# Mutating a minibinder against guanylate kinase

The target is guanylate kinase from Bacillota, an enzyme that converts GMP to GDP. The site spans helices, strands and loops, and combines lysines and arginines with acidic residues and nonpolar patches.

Target sequence: MHYNFTMIILVGASASGKTATALKLASKFNLSKAVTSTTRQKRIGECDGVDYFFISKEEFLKRKENNEFVETTIYNNNYYGCGINQVADDKIIVLDPNGLHAFLKLKNRHVVSFLILCDEKKRKERMYSRGDKEEKIVERLRNDVNDFDNKKIGKTDFVVDTSNLSIEETADKIYELYIDKIKSN

Starting binder, with 64 residues and three helices: MFKDFEEFAEEYRELFAELQAAPPGESRFGLEDHLEALLLKAQAQFGDPDEFERKFDRLKREMQ

Structure prediction before any mutation:
Amino acid sequence: MHYNFTMIILVGASASGKTATALKLASKFNLSKAVTSTTRQKRIGECDGVDYFFISKEEFLKRKENNEFVETTIYNNNYYGCGINQVADDKIIVLDPNGLHAFLKLKNRHVVSFLILCDEKKRKERMYSRGDKEEKIVERLRNDVNDFDNKKIGKTDFVVDTSNLSIEETADKIYELYIDKIKSN
Amino acid sequence: MFKDFEEFAEEYRELFAELQAAPPGESRFGLEDHLEALLLKAQAQFGDPDEFERKFDRLKREMQ
Repeated sequence: MHYNFTMIILVGASASGKTATALKLASKFNLSKAVTSTTRQKRIGECDGVDYFFISKEEFLKRKENNEFVETTIYNNNYYGCGINQVADDKIIVLDPNGLHAFLKLKNRHVVSFLILCDEKKRKERMYSRGDKEEKIVERLRNDVNDFDNKKIGKTDFVVDTSNLSIEETADKIYELYIDKIKSN
Repeated sequence: MFKDFEEFAEEYRELFAELQAAPPGESRFGLEDHLEALLLKAQAQFGDPDEFERKFDRLKREMQ
């Protein structure tokens, strides 16, 4: 199935700043985040249709059987997935490597993918600052080496090293590259 | 919107615990993103950065 849309995809290792960058892109350039569907219970402070579409496990599995998701994953007995109905112009989505590959299979020439790089020391500092303990930080850094190996990620349209950039500078750079890319297509 | 810092703290503590219990690998989809989004939302809502940082530092110590 082929979709014609212009969309930003961000992928990156733990604590790379990809989430903050996605939020800055959305607010500064009037773009919309694609909204993931999940089977986990909504938390205090979350809004259905904004943070997630909160649906039952039965509904999720029915939609998955009907091929209504671009990609799905499972964590802690809860399903997560991006609905095909979220694939639209000027959307932003943050994905893991498997999700990236699922979106790339859609054969959409207006999908613009970004690998967000950030040096390990800076990512470690961010994990500390959010409260992670040393043992977990070491585990995540080791796991990220495997998950973001070139053979697993493959080729993205851009690679952005954010080690010396603020979140706003990163968002500005991504938006500029995005606009230039969709204009040349 | 959070009612107060303690409502944010309860949500953060719960989500942080889920992230710490997550196995290594890609099966933790969304948890890190959600935790970062939650923190950014609270930082924007509770506009005194010095007071927020002090309360957040206390929260982090309590989570250890």

Nothing here has been measured: all structures and effects on binding are a model's predictions. Each step mutates the running best and is compared with it.

## L19F, S27I and E36D

Binder Leu19, in helix 1, touches target Arg140; in helix 2, Ser27 grazes target Tyr75 and Glu36 meets target Thr19. What happens with phenylalanine, isoleucine and aspartate in their places?

Computed binding goes up, and all three mutations are kept. Phe19 lies against target Arg130 and Arg140, Ile27 meets target Thr73, Tyr75 and Tyr80, and Asp36 adds a salt bridge to target Arg130. Fuller nonpolar contact and charge pairing may both help, but their contributions cannot be separated.

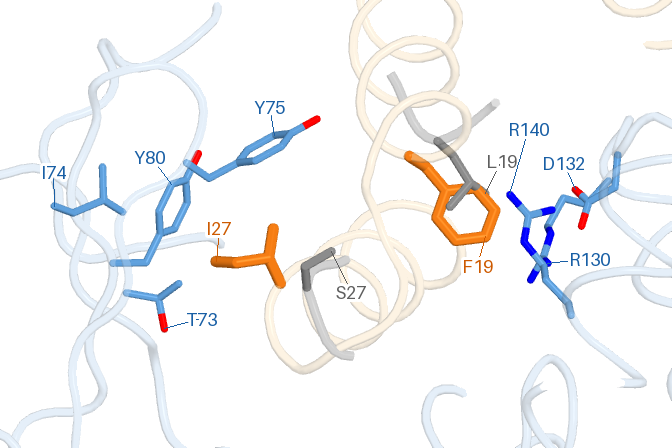
L19F and S27I near target Tyr75, Tyr80, Arg130 and Arg140, with old side chains gray, new ones orange and target residues blue. Each close-up shows one of several predicted models, with close polar atoms joined by dashes; the text counts only contacts that most of the models share.

## Q20E, F29V and A37T

Binder Gln20, in helix 1, hydrogen-bonds to target Arg140. In helix 2, Phe29 contacts target Lys18, Asp96 and Phe148, while Ala37 skims target Thr19 and Leu23. How do glutamate, valine and threonine compare?

The predicted effect is positive, giving a new running best. Glu20 forms a salt bridge with target Arg140, Val29 settles against target Val94, Leu95 and Asp96, and Thr37 meets target Leu23. The charge pair or valine's compact fit could explain this shared gain.

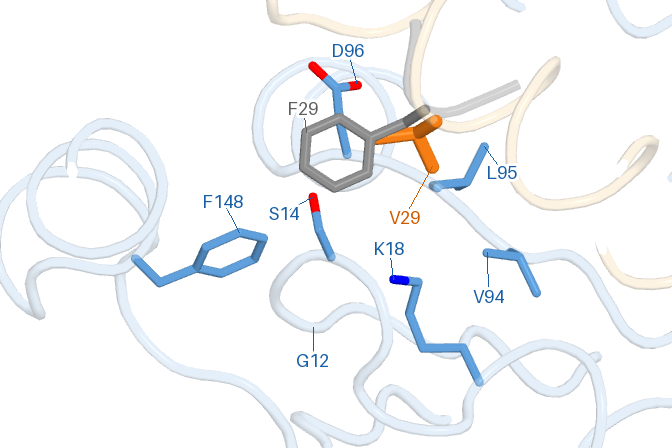
F29V beside target Lys18, Val94, Leu95, Asp96 and Phe148.

## F16H

Binder Phe16, in helix 1, rests against the target loop at Gly131 and Asp132. What does histidine do here?

It is predicted to be beneficial and is carried forward. His16 hydrogen-bonds to target Asp132, suggesting that a polar ring suits this acidic neighbour better than a nonpolar one. Binder Glu20 and Glu32 also gain hydrogen bonds, though Thr37 loses its contact.

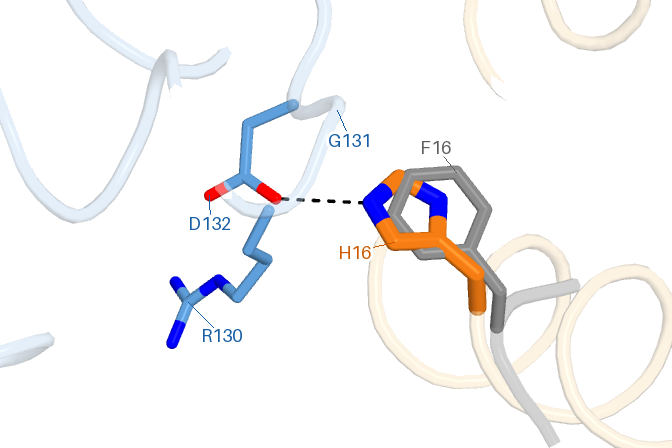
F16H beside target Arg130, Gly131 and Asp132.

## E7D, E18D and K41R

In helix 1, binder Glu7 touches target Ile44, and Glu18 pairs with target Arg43 while touching Tyr75. Binder Lys41, in helix 2, pairs with target Asp51. Do swaps that preserve each charge matter?

Together they are predicted to be neutral, so the running best stands. Asp7 has no lasting contact, but Asp18 and Arg41 retain their salt bridges, which may matter more than side-chain shape.

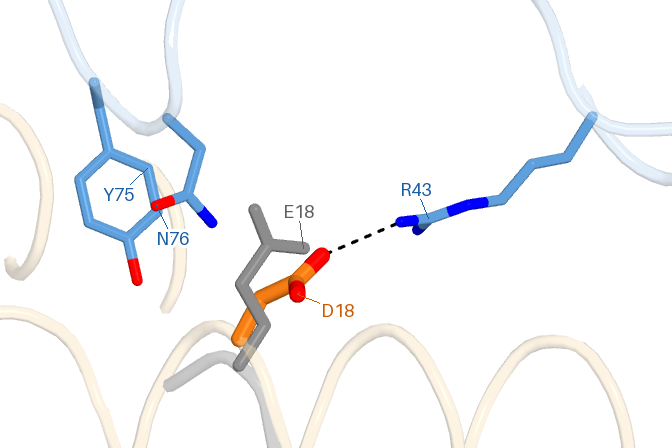
E18D near target Arg43, Tyr75 and Asn76.

## E10Q, E18D and E26M

Binder Glu10, in helix 1, has no stable partner, and Glu18 pairs with target Arg43. Binder Glu26, in helix 2, hydrogen-bonds to target Thr73 near the acidic Glu71 and Asp96. What follows from glutamine, aspartate and methionine?

Computed binding stays about level, and none is kept. Met26 contacts target Glu71, Thr73 and Tyr80; relief from repulsion may offset its lost hydrogen bonding.

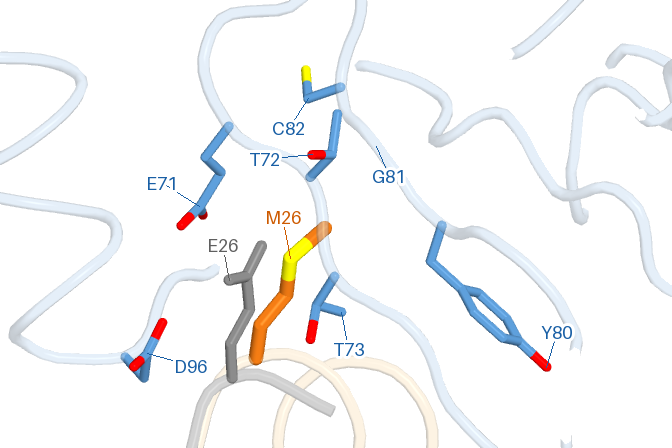
E26M beside target Glu71, Thr73, Tyr80 and Asp96.

## E14A, E18D and K41R

Binder Glu14 and Glu18 both reach target Arg43 from helix 1, while binder Lys41 pairs with target Asp51. What if they become alanine, aspartate and arginine?

The predicted effect is negligible, leaving the running best unchanged. Ala14 loses its salt bridge, but binder Glu11 joins Asp18 in pairing with target Arg43, perhaps compensating.

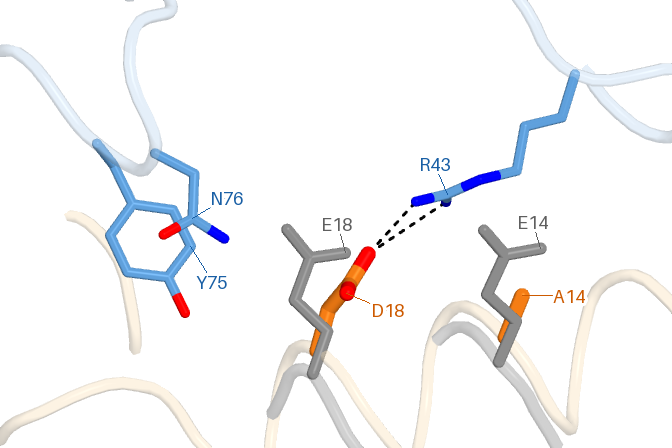
E18D and E14A with target Arg43, Tyr75 and Asn76.

## E10Q, E26M and R28E

Binder Glu10 lacks a regular contact, Glu26 faces target acids, and Arg28, in helix 2, sits near the likewise positive target Arg140. How does the design respond to neutralizing the first two and reversing the third?

Computed binding hardly moves, and the mutations are dropped. Met26 again lies against target Thr73 and Tyr80, and Glu28 gains a salt bridge to target Arg140. The contacts do not explain why this brings no gain.

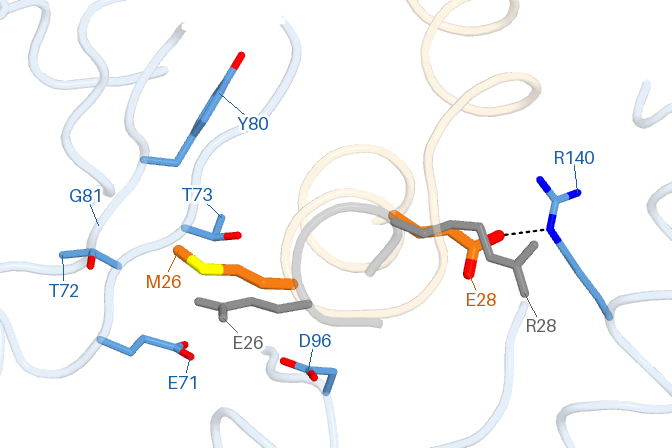
E26M and R28E with target Glu71, Thr73, Tyr80 and Arg140.

## E18D, E26A and V29A

Binder Glu18 pairs with target Arg43, Glu26 bonds to target Thr73, and Val29 covers target Val94 through Asp96. What comes of shortening all three?

This step is predicted to be neutral and is not retained. Asp18 keeps its salt bridge, while Ala29 touches only target Asp96. Ala26 preserves a backbone hydrogen bond to that same residue, which may help explain the tolerance.

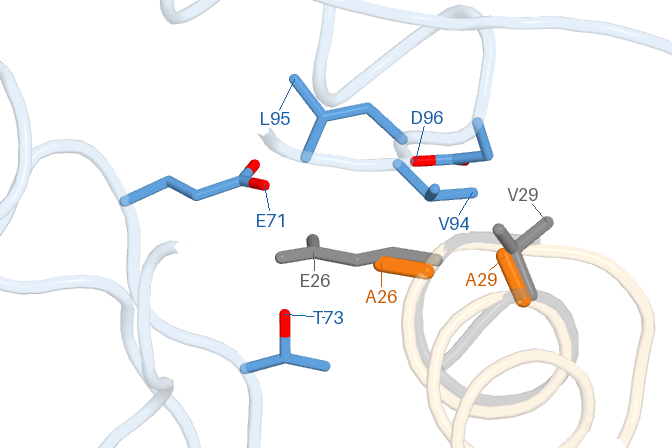
E26A and V29A near target Thr73, Val94, Leu95 and Asp96.

## H16F, E26A and D33N

Binder His16 bonds to target Asp132, and Glu26 to target Thr73. Binder Asp33, in helix 2, bonds to target Thr19 and pairs with Lys33. How do phenylalanine, alanine and asparagine fare?

Computed binding goes down sharply, so the running best stays. Phe16 loses the hydrogen bond, and Asn33 keeps target Thr19 but loses the salt bridge. Since E26A appeared in a neutral step, these losses are the likelier causes, though neither is isolated here.

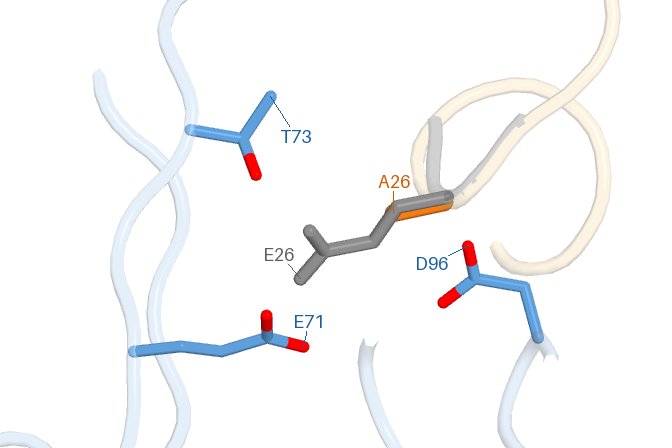
E26A near target Glu71, Thr73 and Asp96.

## E10Q

Binder Glu10 makes no persistent contact with the target. Does removing its charge alone change anything?

The predicted effect is neutral, and the mutation is set aside. Gln10 also finds no partner, probably because the position lies outside the interface.

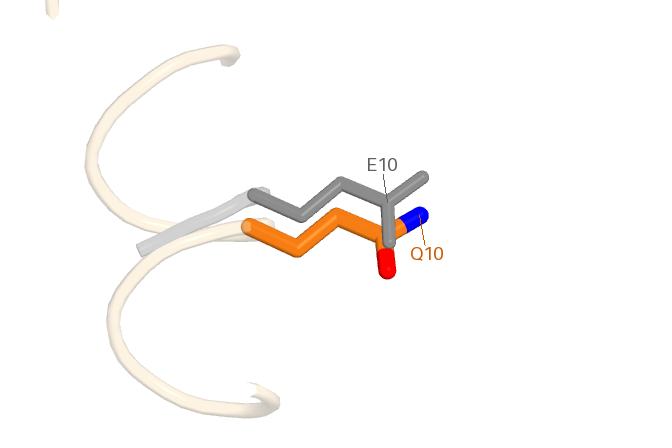
E10Q, with no target residue close enough to draw.

## M1Y, H16N and Q64D

At the binder's ends, Met1 has no stable contact and Gln64 brushes target Lys133; binder His16 bonds to target Asp132. What results from tyrosine and aspartate at the ends, with asparagine at 16?

The combination is predicted to be deleterious and is discarded. The terminal residues remain largely unengaged, while Asn16 only grazes target Gly131 and Asp132. Asparagine may be too short to replace histidine's hydrogen bond, although the other mutations could contribute.

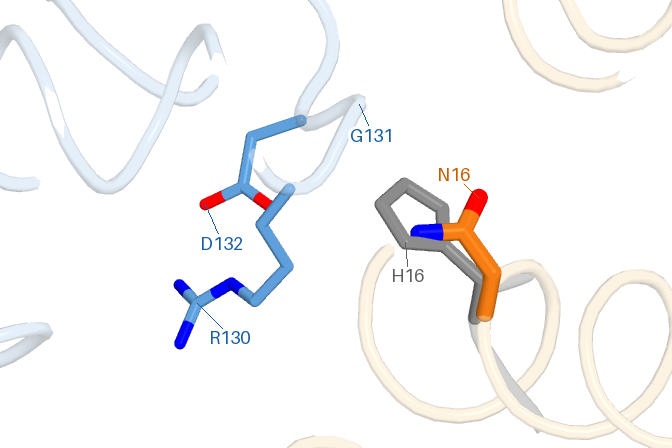
H16N beside target Arg130, Gly131 and Asp132.

## E26M

Binder Glu26 bonds to target Thr73 amid the negative charges of Glu71 and Asp96. What does methionine do by itself?

Computed binding is essentially unchanged, as is the running best. Met26 rests against target Glu71 and Thr73 and keeps the backbone bond to Asp96, suggesting an even trade of polar for nonpolar contact.

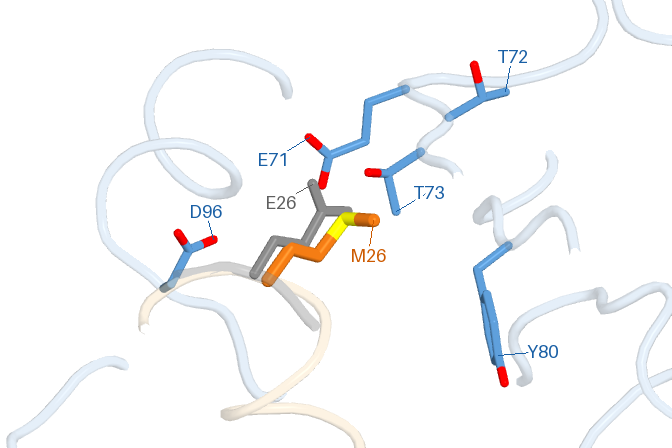
E26M with target Glu71, Thr73, Tyr80 and Asp96.

## E20R, L31A and L40K

Binder Glu20 pairs with target Arg140. In helix 2, Leu31 lightly meets target Tyr75, and Leu40 leans on target Ala20 and Leu23. What happens with arginine, alanine and lysine?

The predicted effect is strongly negative, and none is kept. Arg20 loses the salt bridge and sits near positive target Lys133, Ala31 loses contact, and Lys40 retains only target Leu23. Repulsion and reduced nonpolar contact plausibly share the blame.

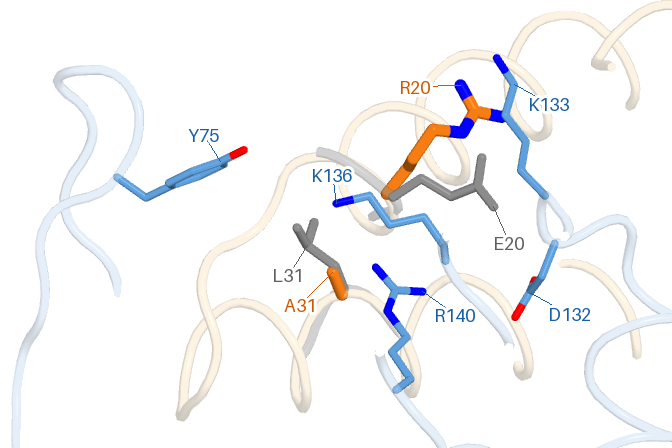
E20R and L31A with target Tyr75, Lys133, Lys136 and Arg140.

## E20K, E26N and E32K

Binder Glu20 pairs with target Arg140, and Glu26 bonds to target Thr73. Binder Glu32, in helix 2, pairs with target Lys18 and Arg130 and hydrogen-bonds to Ser14 and the Ala15 backbone. What if lysine, asparagine and lysine replace them?

This step is predicted to be highly deleterious and is rejected. The binder shifts: Lys20 merely skims target Asp144 and Val145, Lys32 touches only target Ser14, and binder Tyr12 and His16 lose their hydrogen bonds. Placing positive charges against a basic surface is the likely cause.

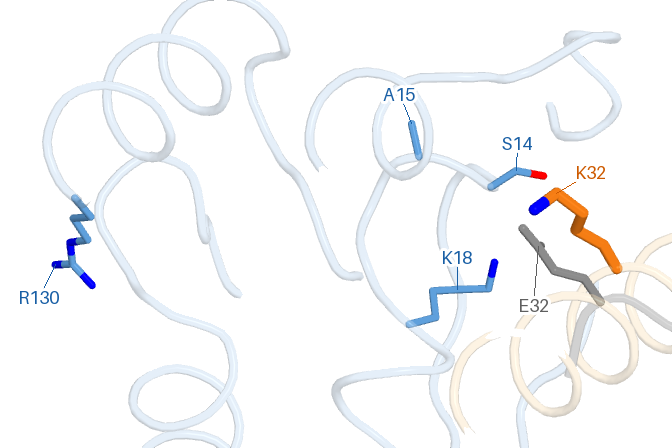
E32K near target Ser14, Ala15, Lys18 and Arg130.

## E18D

Binder Glu18 pairs with target Arg43 and touches Tyr75. How does the shorter aspartate perform alone?

Computed binding holds about steady, so glutamate stays. Asp18 loses the tyrosine contact but keeps the salt bridge, suggesting that either acid is long enough.

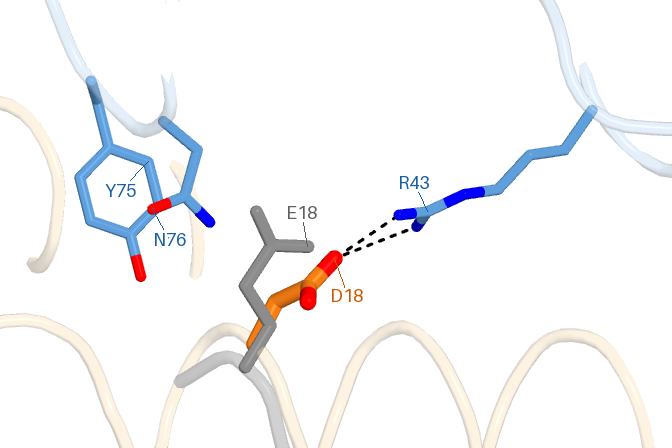
E18D beside target Arg43, Tyr75 and Asn76.

## The overall best design

The best design carries F16H, L19F, Q20E, S27I, F29V, E36D and A37T. Its predicted binding is far better than the start's, and its interface is modelled with confidence.

Final sequence: MFKDFEEFAEEYRELHAEFEAAPPGEIRVGLEDHLDTLLLKAQAQFGDPDEFERKFDRLKREMQ

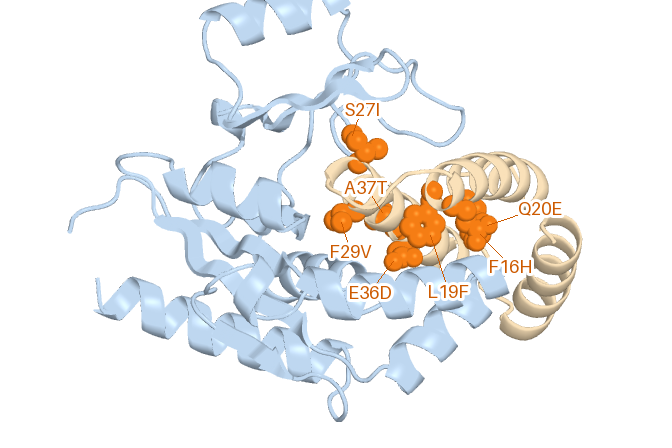
The final complex, with the target pale blue, the binder pale orange and side chains that differ from the start as orange spheres.

## What this target wants

The predictions favor acidic binder residues facing the target's positive charges: Glu20 at Arg140, Glu32 at Lys18 and Arg130, Asp33 at Lys33, and Asp36 at Arg130. They also favor nonpolar Phe19 against the target's arginines, Ile27 against its tyrosines, and Leu40 against its Ala20 and Leu23. All of this rests on grouped mutations. Only histidine at binder position 16, bonding to target Asp132, has a predicted benefit shown alone.

Binder positions 10, 18 and 26 tolerate the single swaps tried, and position 29 accepts small nonpolar side chains in combination with other mutations. The predictions argue against replacing His16 with phenylalanine or asparagine, neutralizing Asp33, or putting positive charge at binder positions 20 and 32.